Target, a CdiI immunity protein domain-containing protein from Catenuloplanes: MDREEMRAHFTERLRTWREEIMTKPDWEAVRDFMGEFVHDWGGEDEFRAELHRAMRPDPWRMGYLLRSFEAFMADPPRDGTLAWLVEGYGNWGVDYGTDEKYIEILGYLLRILREEYAAVEAERQACG

Starting binder, a nanobody (VHH): EVQLVESGGGLVQAGGSLRLSCVASGISLTGSLLAWYRQPPGNERDWVATIDDKKAAYADSVKGRFTVSRDNAKNTLYLQMNSLEPEDTATYYCWDYNNKIWGQGTLVTVSS

Structure prediction before any mutation:
């Protein structure tokens, strides 16, 4: 396979993978985020560093994650999903948990994700 | 035909235990996000517990007393209910978030 054929195959695999991701429910993106970045919480500084490290090799996926998380938070479900995301996947115990408390926790995490995404995008533009 | 069918309900004394089952037919539960809900007499459905293949979460009123689990080979969702109280009296429903399907319900009555 020559370089042009190899590039074409890689591009098509990326396009197909991106289309598959975009058809998933927003809570799946939030679930994966909670399990990957929040479950082993080591503090805000470590969280920011982990997000920054994850964003550099795959800015498209992290941008999609941010948009999905924002869409999810625009109309949060009141059906047990928030408890499952925060306490189940995020491993965050919440005494007398209410959907309001879970929304506050998720909003805090989303704010940091948004800040780190903007920082990585600024770095990329400065280098270009 | 796609169905979720609950079973295992009945009359039990306070402090007792019951195990509910929810068997799916016509769909696979593997990979689905699943829940138990309950509807006390004359009240709205209340969330009880949610589980996927890896993680579960519980309403505060049942934490430490109830355990949700699943057996994908049997296409079945379970709810183990321990230390039952009269306030746990309700019709219990299983719910599949992915397929948006409710079960028919199984009645649990806890007497004092």

The site includes target helix residues W27, T81, A83, W84, E87, G88 and Y89, along with loop residues such as H39, D79 and G80. The nanobody meets it with its binding loops (CDRs) and part of its framework. Numbering is sequential along each chain and follows no antibody scheme.

All structures and binding effects here are computed, not measured. Each step makes substitutions in the parent, the best binder so far, and is compared with it.

## Step 1: L33→F and D52→S

Binder L33, in CDR1, rests against target W27 and W84. Binder D52, in CDR2, touches target W84 and Y89 and hydrogen-bonds to the latter. What happens to binding with phenylalanine and serine in their places?

Prediction: It likely goes down.

The variant has no reliable pose. Serine may be too short for the hydrogen bond, or phenylalanine too bulky, but their effects cannot be separated.

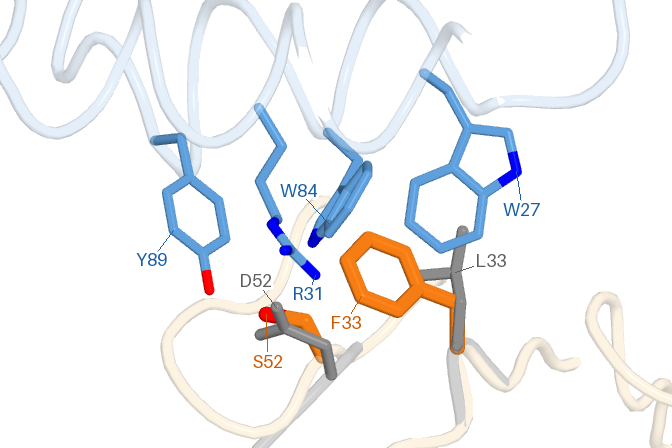
L33→F and D52→S overlaid on the parent's pose, with old side chains gray, new ones orange, and target W27, R31, W84 and Y89 blue. Throughout, dashed lines are the polar contacts of just the one model drawn; a bond that most other predictions lack is treated as absent in the text.

## Step 2: D52→L and N98→I

Binder D52 hydrogen-bonds to target Y89, while binder N98, in CDR3, only grazes target W27 and E28. Is making both hydrophobic a gain, a loss or neutral for binding?

Prediction: A large loss.

No convincing complex emerges. Leucine resembles aspartate in shape but cannot accept a hydrogen bond, which is one plausible cause. N98→I may also contribute.

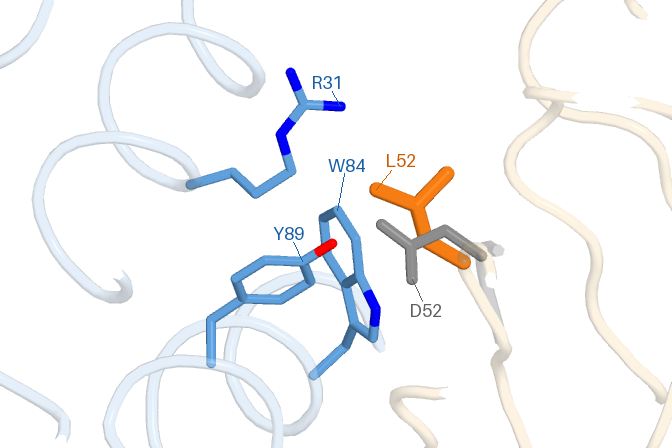
D52→L overlaid on the parent's pose, with target R31, W84 and Y89.

## Step 3: L33→V and T50→I

Binder L33 lies against target W27 and W84, and binder T50, in CDR2, also touches W84. Is this variant worth synthesizing for tighter binding?

Prediction: Yes, likely worth it. It becomes the parent.

V33 still touches the target tryptophans, and I50 reaches target G80 as well as W84, although binder K55 loses a backbone hydrogen bond to W84. Isoleucine probably suits this nonpolar patch better than threonine, but either substitution could supply the gain.

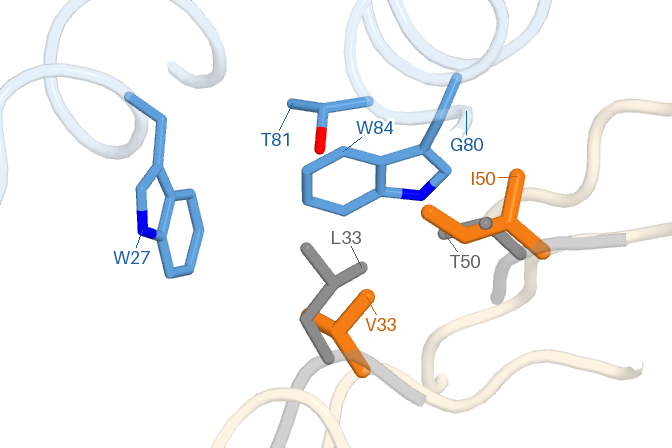
T50→I and L33→V, with target W27, G80, T81 and W84.

## Step 4: I51→T and K55→Y

In CDR2, I51 hardly meets target W84, while K55 hydrogen-bonds to target H39 and lies against G88 and Y89. Are these substitutions harmful or helpful to the complex?

Prediction: Helpful. Both are carried forward.

Y55 keeps the lysine's contacts, adds packing against target H39 and restores the backbone hydrogen bond to W84. Binder K54 now touches target Y89. Since T51 stays peripheral, the broad tyrosine ring seems the likelier contributor, though this step does not isolate it.

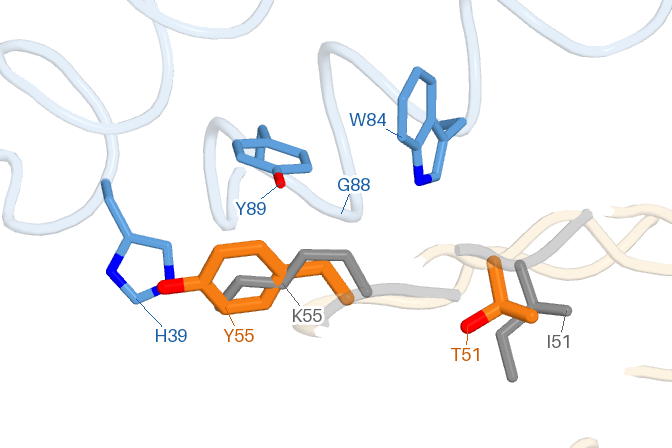
K55→Y and I51→T, with target H39, W84, G88 and Y89.

## Step 5: I50→S

Binder I50 sits against target G80 and W84. What happens to binding with serine here?

Prediction: It likely falls sharply.

The binder can no longer be placed reliably. A small, polar side chain probably leaves a gap beside the target tryptophan and puts a hydroxyl in nonpolar surroundings.

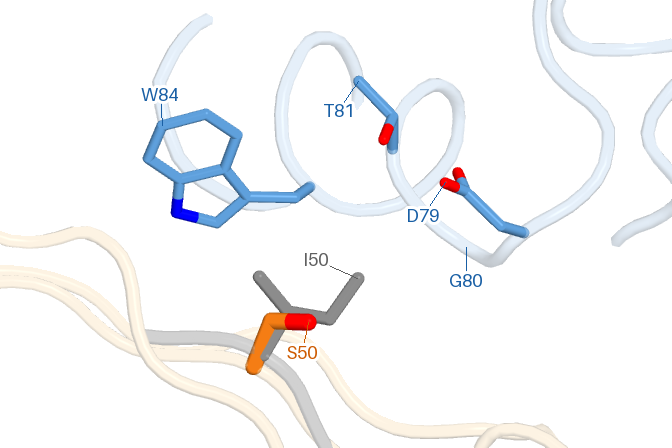
I50→S overlaid on the parent's pose, with target D79, G80, T81 and W84.

## Step 6: A56→L

Binder A56, in CDR2, only brushes target W84 and G88. Does leucine bring a gain, a loss or no change in binding?

Prediction: A loss.

L56 makes no closer contact. Binder A57 loses target A83, and binder Y97 trades packing against target D79 for a hydrogen bond to T81. The extra bulk seems to disturb the fit elsewhere.

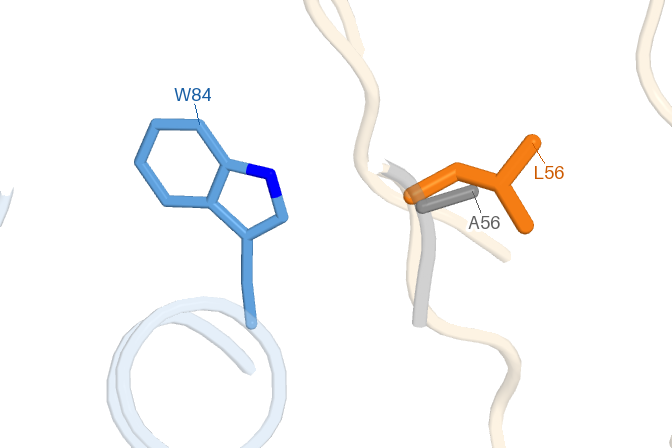
A56→L, with target W84.

## Step 7: D52→Y and Y55→N

Binder D52 hydrogen-bonds to target Y89, and binder Y55 spans target H39, G88 and Y89. If the goal is tighter binding, is this variant worth making?

Prediction: No, it probably binds far worse.

There is no trustworthy pose to inspect. Tyrosine may crowd position 52, while asparagine removes aromatic surface at 55.

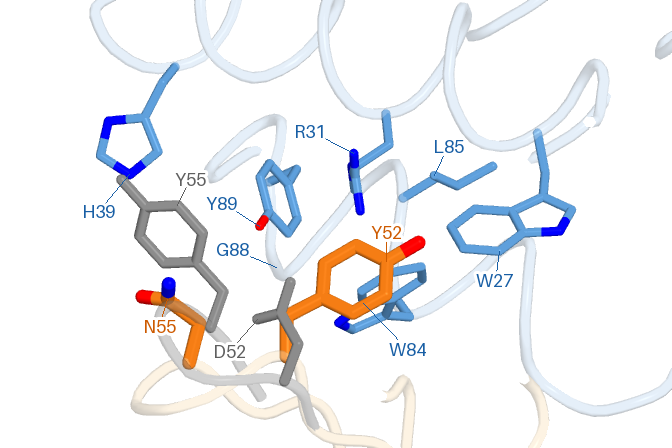
D52→Y and Y55→N overlaid on the parent's pose, with target residues including H39, W84, G88 and Y89.

## Step 8: V33→R

Binder V33 touches target W27 and W84. Is arginine here harmful or helpful to the complex?

Prediction: Helpful. This variant is the new parent.

R33 keeps the tryptophan contacts and adds a hydrogen bond to target T81. Arginine's long chain and flat, positive tip can lie along aromatic rings while reaching a polar partner, which probably explains the gain.

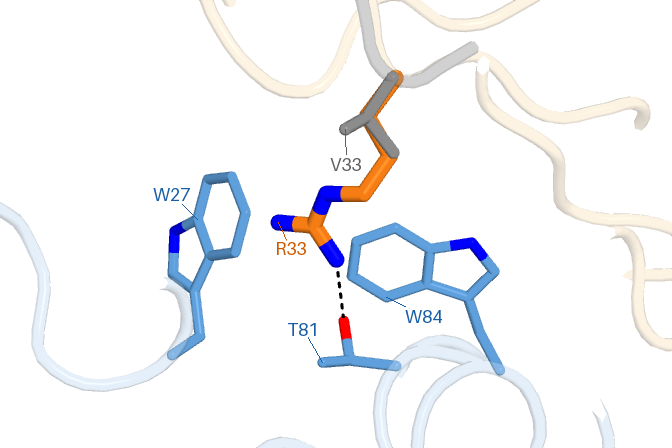
V33→R, with target W27, T81 and W84.

## Step 9: A57→Y

Binder A57, in CDR2, nestles against target A83 and W84. How does binding respond to tyrosine?

Prediction: It likely drops a long way.

The pose becomes uncertain. Alanine's methyl group already reaches the target helix, so there is probably no room for a ring.

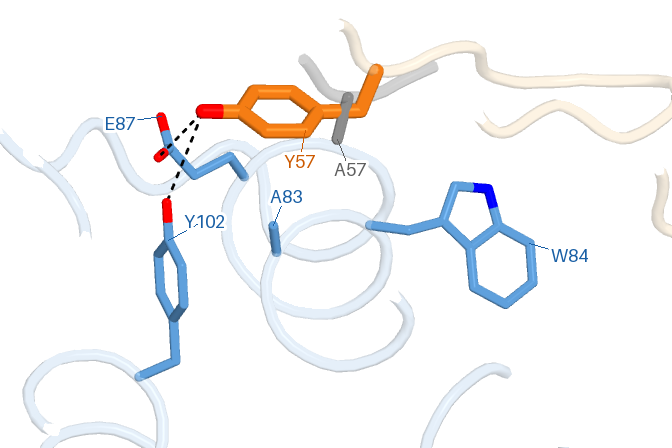
A57→Y, with target A83, W84, E87 and Y102.

## Step 10: R33→Y

Binder R33 lies against target W27 and W84 and hydrogen-bonds to T81. Would you label tyrosine a gain, a loss or neutral for binding?

Prediction: A large loss.

Y33 has the same partners, hydrogen bond included, so the contacts alone do not explain this. The pose shifts, however, suggesting that the rigid ring fits only by displacing the binder.

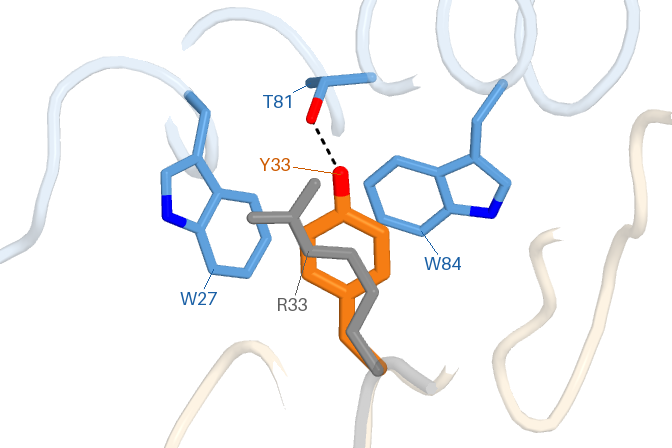
R33→Y, with target W27, T81 and W84.

## Step 11: K54→R

Binder K54, in CDR2, leans on target Y89. Is the arginine variant worth synthesizing for tighter binding?

Prediction: Probably not; binding looks about the same. The parent keeps K54.

R54 only skims target Y89, which suggests that this contact matters little, at least while the positive charge is preserved.

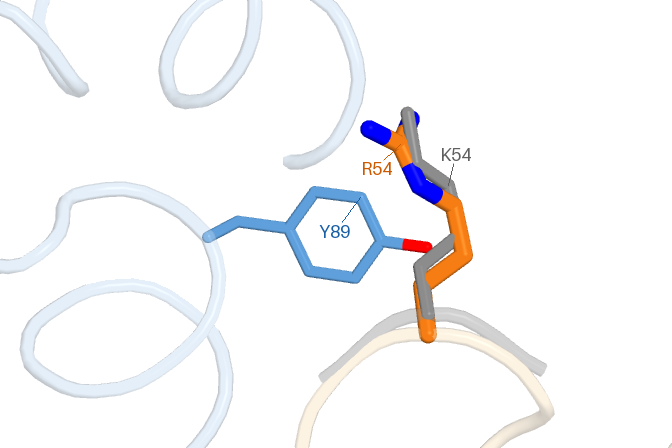
K54→R, with target Y89.

## Step 12: R33→Q and Y55→R

Binder R33 engages target W27, T81 and W84, and binder Y55 engages target H39, W84, G88 and Y89. Does this pair of substitutions harm or help the complex?

Prediction: It is very harmful.

Q33 retains only target W84, whereas R55 reproduces the tyrosine's contacts. That points toward position 33, though neither substitution is tested alone.

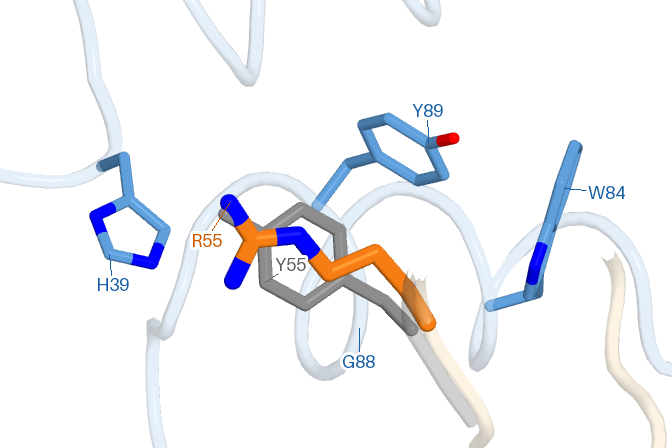
Y55→R, with target H39, W84, G88 and Y89.

## Step 13: D52→N and Y55→L

Binder D52 and Y55 hydrogen-bond to target Y89 and H39, respectively. What happens to binding when they become asparagine and leucine?

Prediction: It likely goes down steeply.

No dependable pose is found. Asparagine keeps aspartate's size but drops its charge, and leucine lacks tyrosine's ring and hydroxyl. Either change could be responsible.

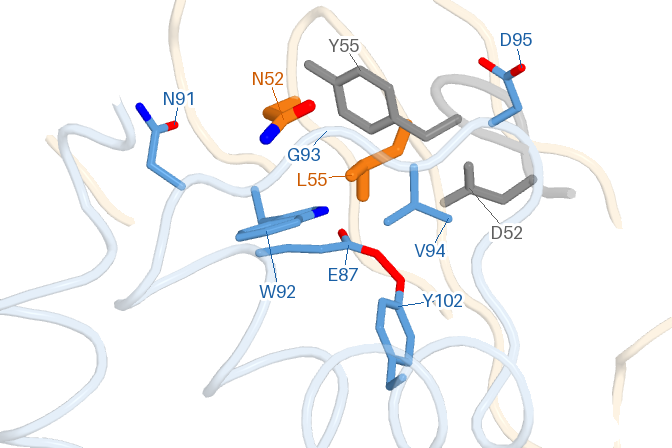
Y55→L and D52→N, with target residues including E87, W92, V94 and Y102.

## Step 14: R33→H and A56→H

Binder R33 links target W27, W84 and T81, while binder A56 scarcely reaches target G88. Is the double histidine variant a gain, a loss or neutral for binding?

Prediction: A loss.

H33 holds the target tryptophans but gives up the hydrogen bond to T81, perhaps for lack of reach. H56 stays at the fringe, where its bulk may also carry a cost.

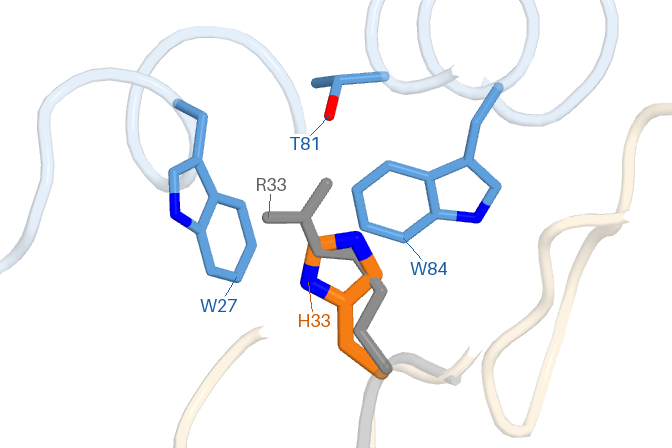
R33→H, with target W27, T81 and W84.

## Step 15: K54→F and A57→L

Binder K54 touches target Y89, and binder A57 touches target A83 and W84. Are these larger hydrophobic side chains worth trying for tighter binding?

Prediction: No, the variant probably binds much worse.

F54 hardly reaches target Y89, while L57 keeps the alanine's partners. Binder W47 loses target D79, and binder Y55 loses its packing against target H39 and its backbone hydrogen bond to W84. Leucine may wedge the surfaces apart, in keeping with step 9, though K54→F could share the blame.

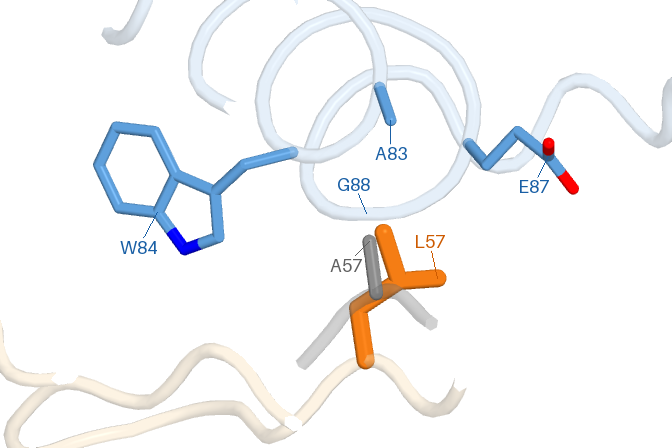
A57→L, with target A83, W84, E87 and G88.

## Step 16: Y55→N

Binder Y55 covers target H39, G88 and Y89, with a hydrogen bond to H39 and a backbone one to W84. Is asparagine on its own harmful or helpful to the complex?

Prediction: Harmful.

N55 retains only the packing against target G88 and Y89, and is probably too short to reach H39. The predicted loss is milder than in step 7, suggesting that D52→Y adds damage there, although the parents differ at position 33.

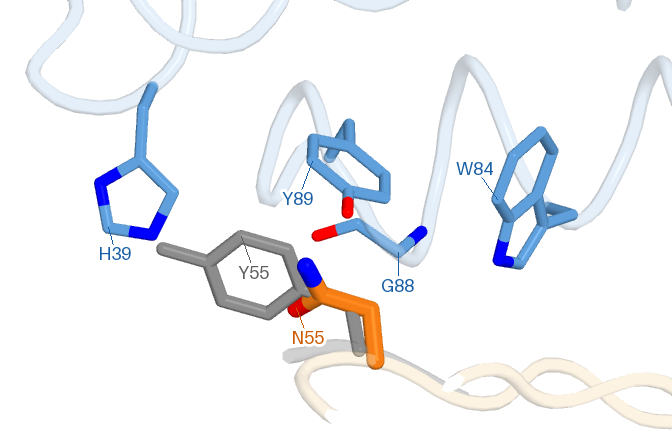
Y55→N, with target H39, W84, G88 and Y89.

## Step 17: R33→Q and A56→R

Binder R33 contacts target W27, T81 and W84, and binder A56 just grazes target G88. What happens to binding in this variant?

Prediction: It likely falls a great deal.

Q33 again loses target W27 and T81, and R56 makes only glancing contact with target W84 and G88. Both variants carrying Q33 fare very poorly, which implicates glutamine without isolating it.

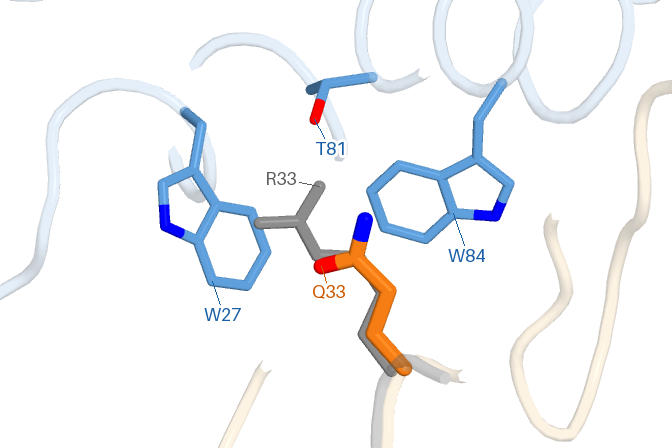
R33→Q, with target W27, T81 and W84.

## Step 18: I50→A and Y55→K

Binder I50 rests on target G80 and W84, and binder Y55 on target H39, G88 and Y89. Do alanine and lysine give a gain, a loss or no change in binding?

Prediction: A loss.

A50 no longer reaches target G80. K55 keeps the hydrogen bonds but not the packing against target H39, and binder D60 loses its hydrogen bond to the backbone of target G97. Thinner packing at either substituted position may be the cause.

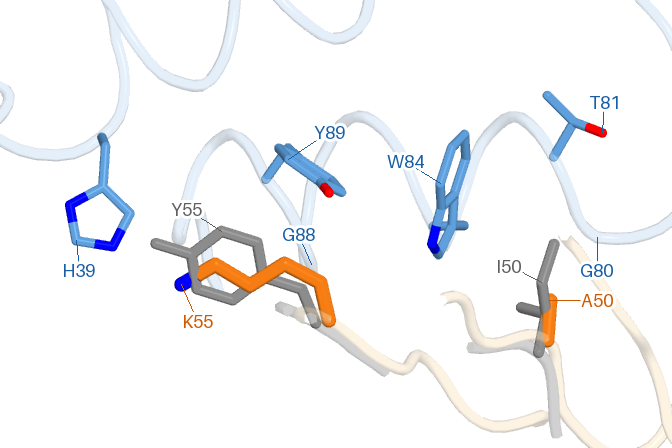
Y55→K and I50→A, with target H39, G80, T81, W84, G88 and Y89.

## The resulting design

The best design overall is the one from step 8: EVQLVESGGGLVQAGGSLRLSCVASGISLTGSRLAWYRQPPGNERDWVAITDDKYAAYADSVKGRFTVSRDNAKNTLYLQMNSLEPEDTATYYCWDYNNKIWGQGTLVTVSS

It differs from the start by L33→R, T50→I, I51→T and K55→Y, and is predicted to bind far better.

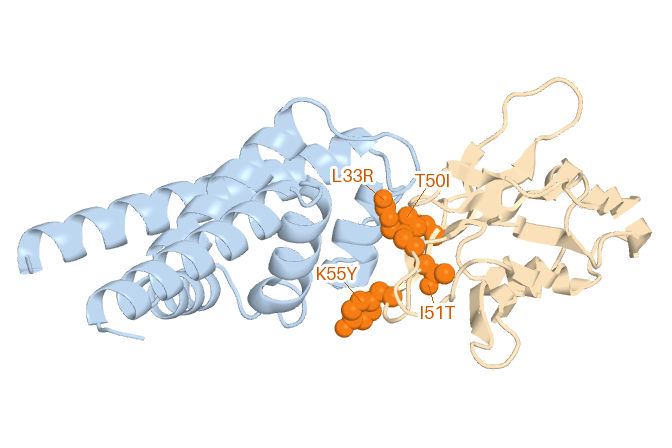
The whole final complex, with the target pale blue, the binder pale orange and side chains that differ from the start as orange spheres.

## What this target wants

The predictions favor a binder that fits closely around target W84 and hydrogen-bonds to the residues nearby. At binder position 33 they prefer arginine, which lies against target W27 and W84 and reaches T81. Position 50 does best with a substantial hydrophobic side chain, isoleucine, and position 55 with tyrosine, which both packs against and hydrogen-bonds to target H39.

They also favor keeping binder D52 for its hydrogen bond to target Y89, although it is only ever replaced alongside another substitution. Binder Y37, W47 and Y97 contact target D79, binder D60 meets target Y96 and G97, and binder K63 forms a salt bridge with target E87, but their importance is untested. Binder position 54 accepts lysine or arginine.

In the binder, the predictions argue against tyrosine and probably glutamine at 33, a small polar side chain at 50, and a short one at 55. They also disfavor added bulk at 56 and especially 57, where alanine appears to let the nanobody sit close against the target helix.